A binder for this site on the dUTP diphosphatase of Stecheria intestinalis faces a chemically mixed surface. Lysines and arginines lie among a few aspartates and hydrophobic residues, spread over strands and loops. Burying such a surface means stripping water from polar groups, a cost that new interactions have to repay.

The binder is an antibody Fv with a heavy chain (HC) and a light chain (LC), and numbering runs sequentially along each chain. Nothing here is measured at the bench: every structure and every change in binding is a model's prediction.

Target sequence: MDGPERFRSHSRRTTRRSLMTKQKGMVNIMKKQNKPACIFKKANRGAKVYLPRRATPESAGYDFFLSRNLTIKAGETATLSTGIIADLAPGYVLMLFPRSSLGIKGLEITNTVGIIDADFKLPIAAFLRNNGNNDIVLKHNDRFMQGIIVPYGIAGNDKPISEKRTGGIGSTGR

Starting design: VH: EVKLEESGGGLVQPGGSMKLSCAASGFTFSDYLMDWVRQSPEKGLEWVAEILMKSRRYAIHYAESVKGRFTVSRDDSKSSVYLQMNSLRAEDTGIYYCSGMYLSYWGQGTLVTVSA VL: QVVLTQSPGIMSASPGEKVTITCSASSSVLEVYWFQQKPGTSPKLWIYSTSELASGVPARFRGSGSGTSYSLTISRMEAEDAATYYCQQRSNNSVTFGGGTKLEIK

Here is the predicted structure of the unmutated complex.
Amino acid sequence: MDGPERFRSHSRRTTRRSLMTKQKGMVNIMKKQNKPACIFKKANRGAKVYLPRRATPESAGYDFFLSRNLTIKAGETATLSTGIIADLAPGYVLMLFPRSSLGIKGLEITNTVGIIDADFKLPIAAFLRNNGNNDIVLKHNDRFMQGIIVPYGIAGNDKPISEKRTGGIGSTGR
Amino acid sequence: EVKLEESGGGLVQPGGSMKLSCAASGFTFSDYLMDWVRQSPEKGLEWVAEILMKSRRYAIHYAESVKGRFTVSRDDSKSSVYLQMNSLRAEDTGIYYCSGMYLSYWGQGTLVTVSA
Amino acid sequence: QVVLTQSPGIMSASPGEKVTITCSASSSVLEVYWFQQKPGTSPKLWIYSTSELASGVPARFRGSGSGTSYSLTISRMEAEDAATYYCQQRSNNSVTFGGGTKLEIK
């Protein structure tokens, strides 16, 4: 009677080691850079605005606080400077979202998700639209937006249109 | 207390050169971009140049009027920013300020006079 | 590049009078800063982020505006408010100032 041969799945082990090597490579790159993925700074030292912060140690989102009182009439838009600069490490993006409590009232970010690139040096702007039926009244220091710091990839056949940023908001085209 | 102090101004002939210095204290200098701004009766306040921090590879931008003639630099270990001005013209005459933290703080200025 | 046009270039106001100084941008900007300058001194940050008063600025000052239209308002003019006021904006690669408004006391 033939006994069953022991089978070893070499392809499974190779795949797991390859994934672990890729993860180690990512960690080593971050350690060699020896700096955080992002540092939040005030645009003006005397500005009466809180730096973005997470609600808990397990939160992914950083709450942004209003830099001034703001009323947005139903159907209207507003642009607000947050007074915050995000000093992002290379390879990281800051993605901006409205808070759900204000989204229920119809408050939106007009570009859906704000994208803050590592070469952006200006105070972060919020582009807000009130799609609700009532005026939205916001106060200085209300939490109105949240941001997530995310590592991102570059396409293998990447060809940037420009070597440097040439202007402000929406300036990379046209 | 934030302090910015410009030096190196004076009288210079057209076509001449001059180097301005600015010493900063009272804030984390390496965290912020620095600006040079000049002022004259004819043009008022006119931005000259900015130099970004190390995290932005010290990127530099110039006003078109000074491009190719002026060079800005910084030394974070000395908390200092510099403006090398070459091929000076009469229209470069003015008070030169250094400024930090997105134009929140200004030095006293140093006078540059370009006159034959 | 963005051109900031201030109006008026020069004005006078009596004590207690409301003063409005305007700043128009040639294209939409995020925000403007306002600077106060008195003769023989450097500019001082007066209003930042369009509407926020810098430290020590009296509550009679107000900044407002959006897009291409901005203003600095003094609710009741006082003698110490006589100065030149400049608006300013920063784009990613350039900074521009308005031509200034010289405010005099009558």
């Amino acid at each position: 009677m033939d006994g069953p041969e022991r089978f070893r799945s070499h392809s499974r082990r190779t795949t797991r080691r390859s994934l672990m090597t890729k993860q180690k490579g990512m960690v080593n790159i971050m350690k060699k850079q020896n700096k955080p993925a992002c540092i939040f700074k005030k645009a003006n030292r005397g500005a009466k605005v809180y730096l973005p912060r997470r609600a808990t140690p397990e939160s992914a989102g950083y709450d942004f606080f209003l830099s001034r009182n703001l009323t947005i009439k139903a159907g209207e838009t507003a642009t607000l400077s947050t007074g915050i600069i995000a000093d992002l490490a290379p390879g990281y993006v800051l993605m901006l979202f409205p808070r759900s409590s204000l989204g229920i009232k119809g408050l939106e970010i007009t570009n859906t998700v704000g994208i803050i690139d590592a070469d952006f040096k200006l105070p972060i702007a919020a582009f807000l639209r009130n799609n609700g039926n009532n005026d939205i009244v916001l106060k200085h220091n209300d939490r109105f937006m949240q941001g997530i710091i995310v590592p991102y990839g570059i396409a293998g056949n990447d060809k940037p249109i420009s070597e440097k940023r040439t202007g402000g908001i929406g300036s990379t085209g046209r | 207390e934030v302090k910015l102090e410009e030096s190196g101004g004076g009288l210079v002939q057209p076509g001449g050169s001059m180097k301005l210095s600015c010493a900063a204290s009272g804030f984390t200098f390496s965290d912020y971009l620095m600006d040079w701004v000049r002022q004259s009766p004819e043009k008022g306040l006119e931005w000259v140049a900015e130099i970004l921090m190390k995290s932005r590879r010290y990127a530099i931008h110039y006003a078109e009027s000074v491009k190719g003639r002026f060079t800005v630099s910084r030394d974070d270990s000395k908390s200092s920013v510099y403006l090398q001005m070459n091929s000076l013209r009469a229209e470069d005459t003015g008070i030169y300020y250094c400024s930090g933290m997105y134009l929140s703080y200004w030095g006293q200025g140093t006078l540059v006079t370009v006159s034959a | 590049q963005v051109v900031l046009t201030q109006s008026p270039g020069i004005m006078s106001a009596s004590p207690g009078e409301k003063v409005t100084i305007t700043c128009s941008a040639s294209s939409s900007v995020l925000e403007v800063y306002w600077f106060q300058q008195k003769p023989g001194t450097s500019p001082k940050l007066w209003i930042y982020s369009t509407s926020e008063l810098a430290s020590g600025v009296p509550a009679r000052f107000r900044g407002s505006g959006s897009g291409t239209s901005y203003s600095l308002t003094i609710s009741r003019m006082e003698a110490e408010d006589a100065a030149t006021y400049y608006c300013q904006q920063r784009s990613n690669n350039s900074v521009t100032f308005g031509g200034g408004t010289k405010l005099e006391i009558k």

Each trial makes its substitutions in the working design, the best one so far. At the outset this is the starting design, which the model cannot place reliably on the target.

## Trial 1: HC L52Y

HC L52, in CDR-H2, has no contacts that can be assigned yet. For L52Y, which trades a branched aliphatic side chain for a larger aromatic one, predicted binding to the target is lower. The placement stays uncertain, so no contact explains the loss, and leucine remains.

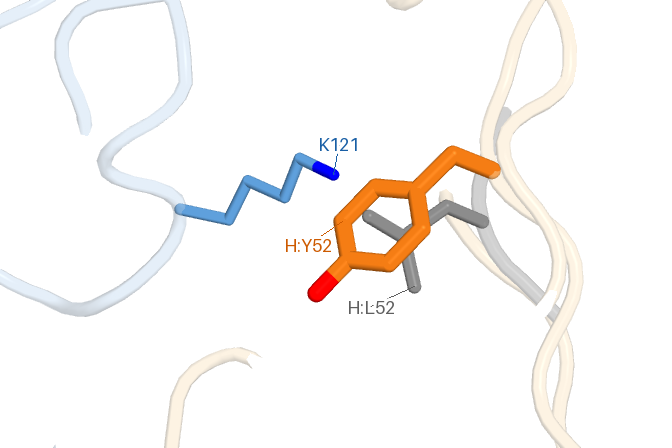
HC L52Y near target K121, with the old side chain gray, the new one orange and target residues blue. Only one of the repeated predictions is pictured each time, with dashes for its possible hydrogen bonds; the discussion ignores those that don't recur across predictions.

## Trial 2: HC S55R

HC S55 is a small polar residue in the same loop, also without known partners. Carrying S55R, the binder is predicted to be impaired relative to the working design. A long, positive side chain may be awkward here, but the complex is too poorly defined to tell. Serine stays.

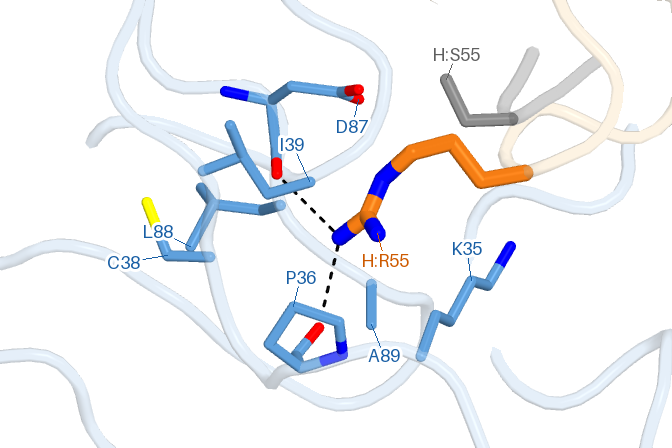
HC S55R with nearby target residues, including K35, I39 and D87.

## Trial 3: HC Y102V

HC Y102 lies in CDR-H3, its contacts still unresolved. After Y102V, the binder is expected to bind more loosely. No dependable arrangement emerges, though valine offers neither the broad ring nor the hydroxyl of tyrosine. The substitution is dropped.

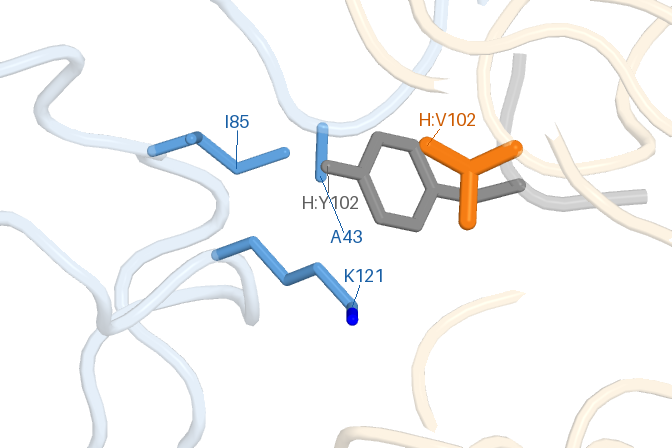
HC Y102V with target A43, I85 and K121.

## Trial 4: HC unchanged, LC E31V

LC E31 places a negative charge in CDR-L1, facing no identifiable partner. For E31V, computed binding is weaker. With the complex still unsettled, it is unclear whether charge, length or hydrogen bonding matters. Glutamate is retained.

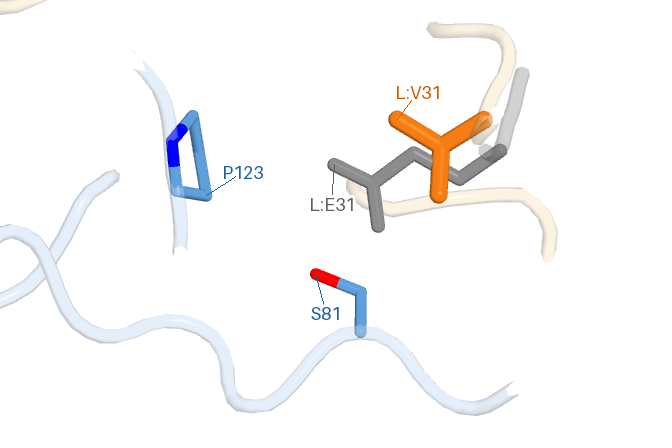
LC E31V with target S81 and P123.

## Trial 5: HC L52M

HC L52 still has no assignable contacts. Carrying L52M, the binder falls behind the working design in predicted binding, and its position remains uncertain. Methionine is hydrophobic too, but unbranched and more flexible. Since tyrosine also loses, leucine's shape may matter, and it is kept.

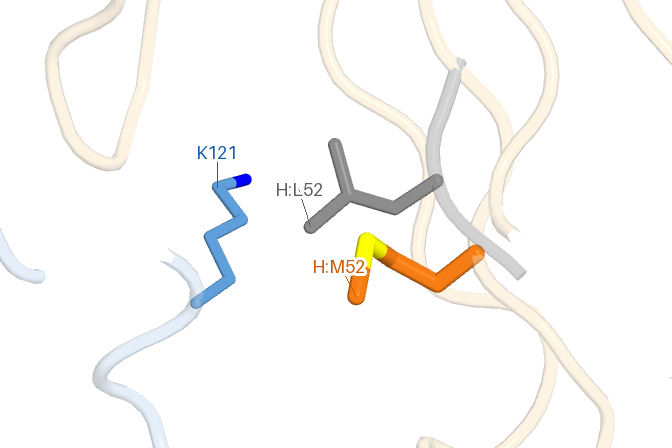
HC L52M beside target K121.

## Trial 6: LC L30I

LC L30, in CDR-L1, likewise has no established partners. After L30I, the model suggests that the binder binds tighter.

A well-defined complex now appears, with LC I30 resting against target T79, A125, F127 and I169, a largely hydrophobic patch. Isoleucine has the same atoms as leucine but branches closer to the backbone, which plausibly fits this patch better. L30I enters the working design.

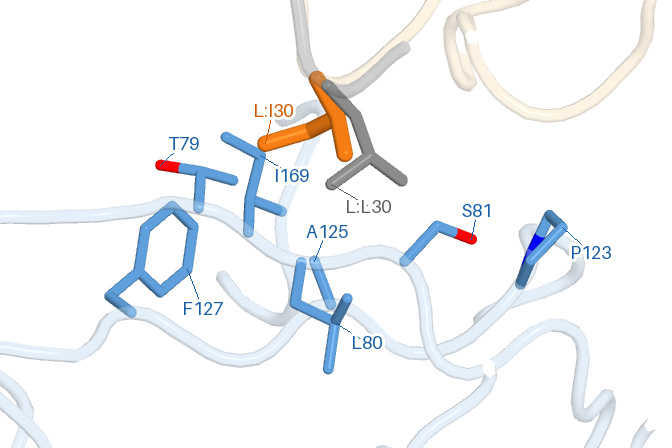
LC L30I among target residues including T79, A125, F127 and I169.

## Trial 7: HC S55P

In the working design, HC S55 hydrogen-bonds to target D87. For S55P, predicted binding is much lower, and the complex loses its definition. Proline removes the hydroxyl and restricts the backbone. Together with the arginine result, this suggests that the loop favors a small, adaptable residue here. Serine remains.

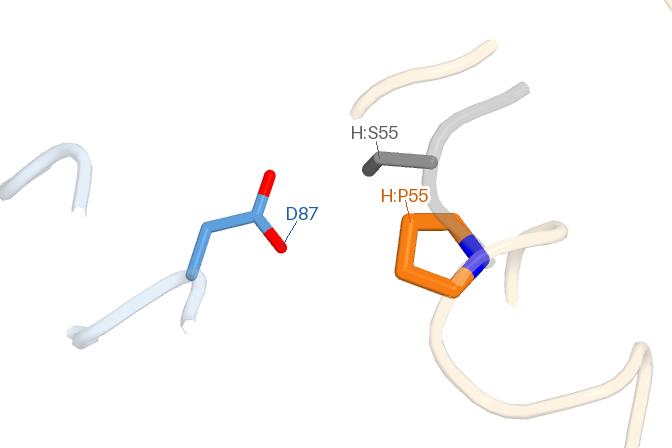
HC S55P beside target D87.

## Trial 8: HC Y102N + LC I30F

HC Y102 lies against target I85 and hydrogen-bonds to the backbone of target K121, while LC I30 covers the patch around target F127. Carrying Y102N + I30F, the binder is predicted to bind less well than the working design.

The model again cannot settle on a placement. Asparagine, like valine earlier, may be too small to replace tyrosine, and phenylalanine may crowd the patch. The two effects cannot be separated, and neither substitution is kept.

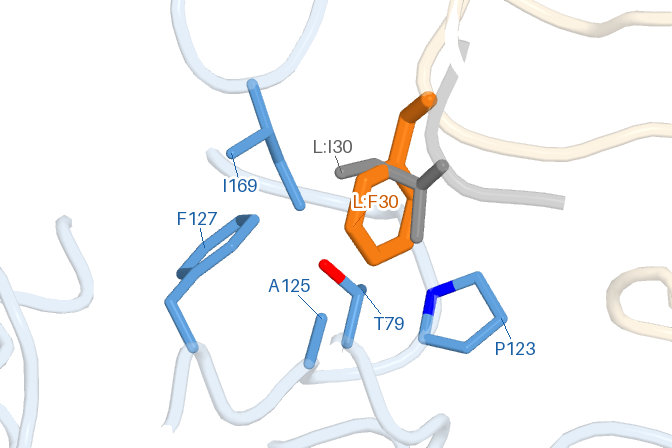
LC I30F with target T79, P123, A125, F127 and I169.

## Trial 9: HC M53Y

HC M53, in CDR-H2, only grazes target K41. After M53Y, the binder is expected to bind much more tightly.

HC Y53 both leans on target D87 and hydrogen-bonds to it, and HC R56 comes to rest on target K121. Tyrosine probably suits this polar spot because it offers a packing surface and a hydroxyl together. There are losses too: HC D31 gives up its packing and salt bridge with target K41, and HC S55 its hydrogen bond to target D87, so those contacts appear dispensable. M53Y is carried forward.

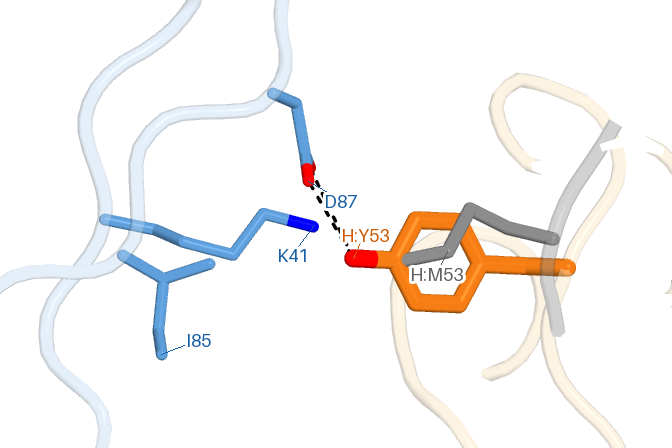
HC M53Y with target K41, I85 and D87.

## Trial 10: LC Y48M + N92Q

LC Y48, a framework residue, sits against target N44 and A47. LC N92, in CDR-L3, touches target G167 and hydrogen-bonds through its backbone to target K121. For Y48M + N92Q, modelled binding is higher.

LC M48 keeps the same partners. LC Q92 retains the earlier contacts, adds hydrogen bonds to the backbone of target D119 and K121, and meets target R165. Elsewhere, HC Y53 gains a hydrogen bond to target K41, and LC E52 leaves target R68 for A47 and the backbone of K48. Glutamine's extra methylene may bring its amide within reach of the target backbone, but the gain belongs to the pair. Both substitutions are kept.

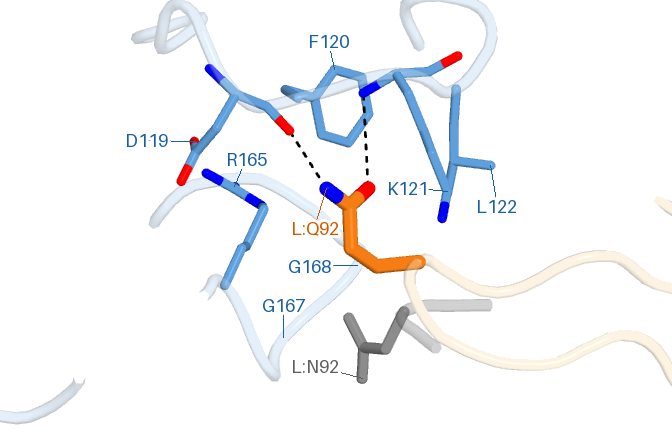
LC N92Q with nearby target residues, including D119, K121, R165 and G167.

## Trial 11: HC F27H + Y105D

HC F27 in CDR-H1 and HC Y105 in CDR-H3 each just brush target R45. Carrying F27H + Y105D, the binder improves on the working design in predicted binding.

HC H27 makes no lasting target contact, whereas HC D105 lies against target R45 and forms a salt bridge with it. HC V2 also meets that arginine, though HC G26 loses its backbone hydrogen bond to it. HC Y32 gains a hydrogen bond to the backbone of target K42, and HC M101 reaches target A43. Charge pairing is a plausible reason for the gain, although neither substitution is tested alone. Both join the working design.

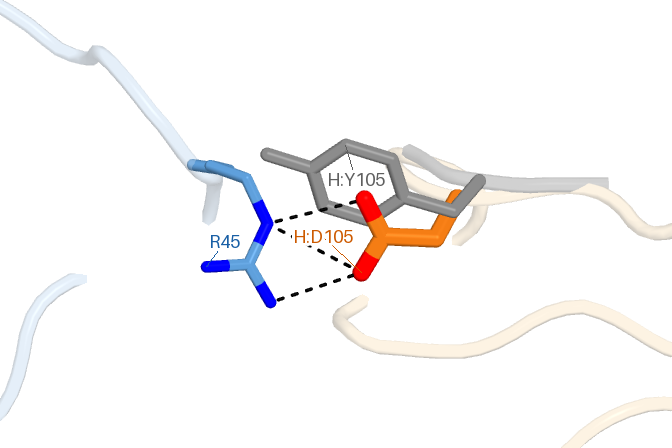
HC Y105D beside target R45.

## Trial 12: HC D31E

HC D31, in CDR-H1, hydrogen-bonds to target K41 through its own backbone. After D31E, the binder is predicted to bind about as before.

HC E31 makes the same bond and no salt bridge, while LC Q92 registers a contact with target G167. A bond made by the backbone probably depends little on side-chain length. Aspartate stays.

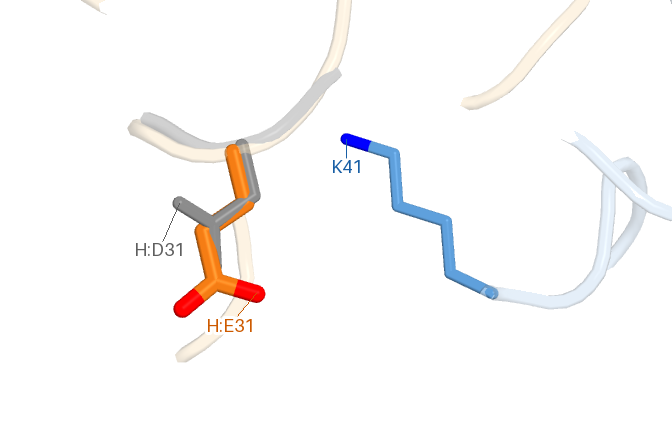
HC D31E beside target K41.

## Trial 13: HC L52K

HC L52 now packs against target K121. For L52K, computed binding is far lower.

HC K52 still touches that lysine but brings a second positive charge close to it, so repulsion probably contributes. Uncharged tyrosine and methionine also lose in earlier trials, which points to a broader preference for a compact, branched, nonpolar side chain. Leucine is retained.

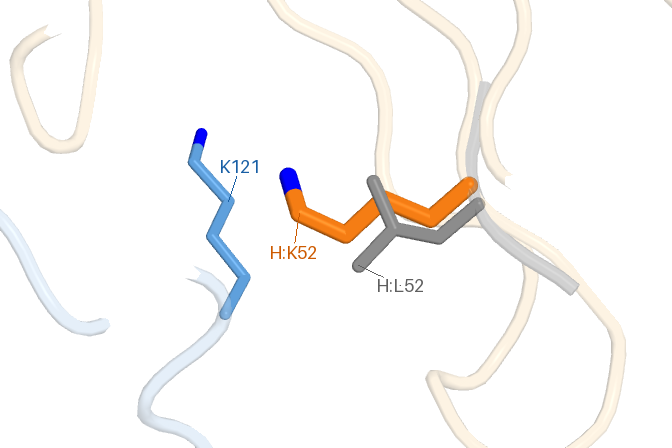
HC L52K beside target K121.

## Trial 14: LC S28K + S55A

LC S28, in CDR-L1, makes only glancing contact with target I169, and LC S55, in CDR-L2, has no regular partner. Carrying S28K + S55A, the binder is essentially unchanged in predicted binding. Neither new residue engages the target consistently, suggesting that both positions lie outside the main interface. The pair is not adopted.

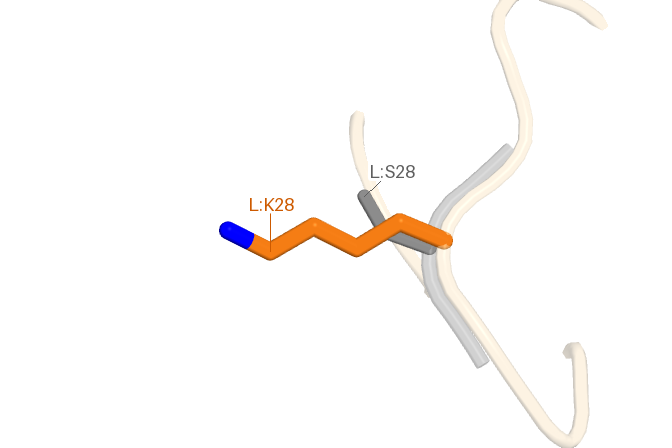
LC S28K, with no target residue near enough to be drawn.

## What the predictions favor

The best design is the one reached in trial 11, carrying HC F27H + M53Y + Y105D and LC L30I + Y48M + N92Q. It has a well-defined modelled interface and is predicted to bind far better than the starting design.

Final design: VH: EVKLEESGGGLVQPGGSMKLSCAASGHTFSDYLMDWVRQSPEKGLEWVAEILYKSRRYAIHYAESVKGRFTVSRDDSKSSVYLQMNSLRAEDTGIYYCSGMYLSDWGQGTLVTVSA VL: QVVLTQSPGIMSASPGEKVTITCSASSSVIEVYWFQQKPGTSPKLWIMSTSELASGVPARFRGSGSGTSYSLTISRMEAEDAATYYCQQRSQNSVTFGGGTKLEIK

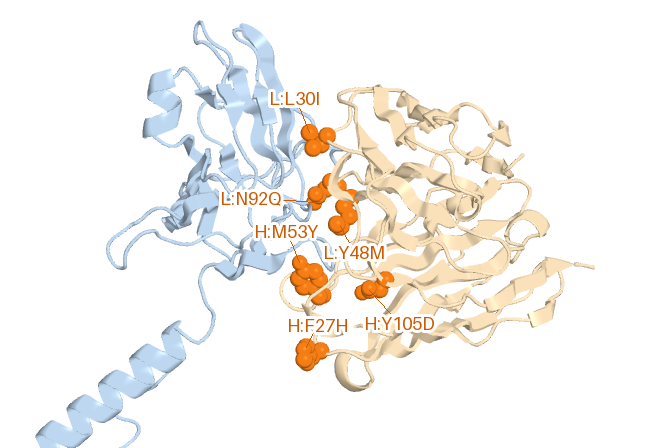
The final complex, with the target pale blue, the binder pale orange and side chains that differ from the start as orange spheres.

The clearest preferences come from single substitutions. The predictions favor isoleucine at LC 30, against the hydrophobic patch around target F127, and tyrosine at HC 53, which hydrogen-bonds to target K41 and D87. They also favor keeping tyrosine at HC 102, against target A43 and I85, and glutamate at LC 31, which hydrogen-bonds to target S81.

Charges are paired across the modelled interface: HC E50 with target K121, HC R56 with target D87, and HC D105 with target R45. HC M101 and S104, with LC Y33 and M48, hold the loop around target N44, while the amide of LC Q92 reaches the backbone of target D119. The support for HC D105, LC M48 and LC Q92 comes only from paired substitutions.

The predictions argue against replacing leucine at HC 52, above all with a positive charge next to target K121. They also disfavor proline or arginine at HC 55, a small side chain at HC 102 and valine at LC 31.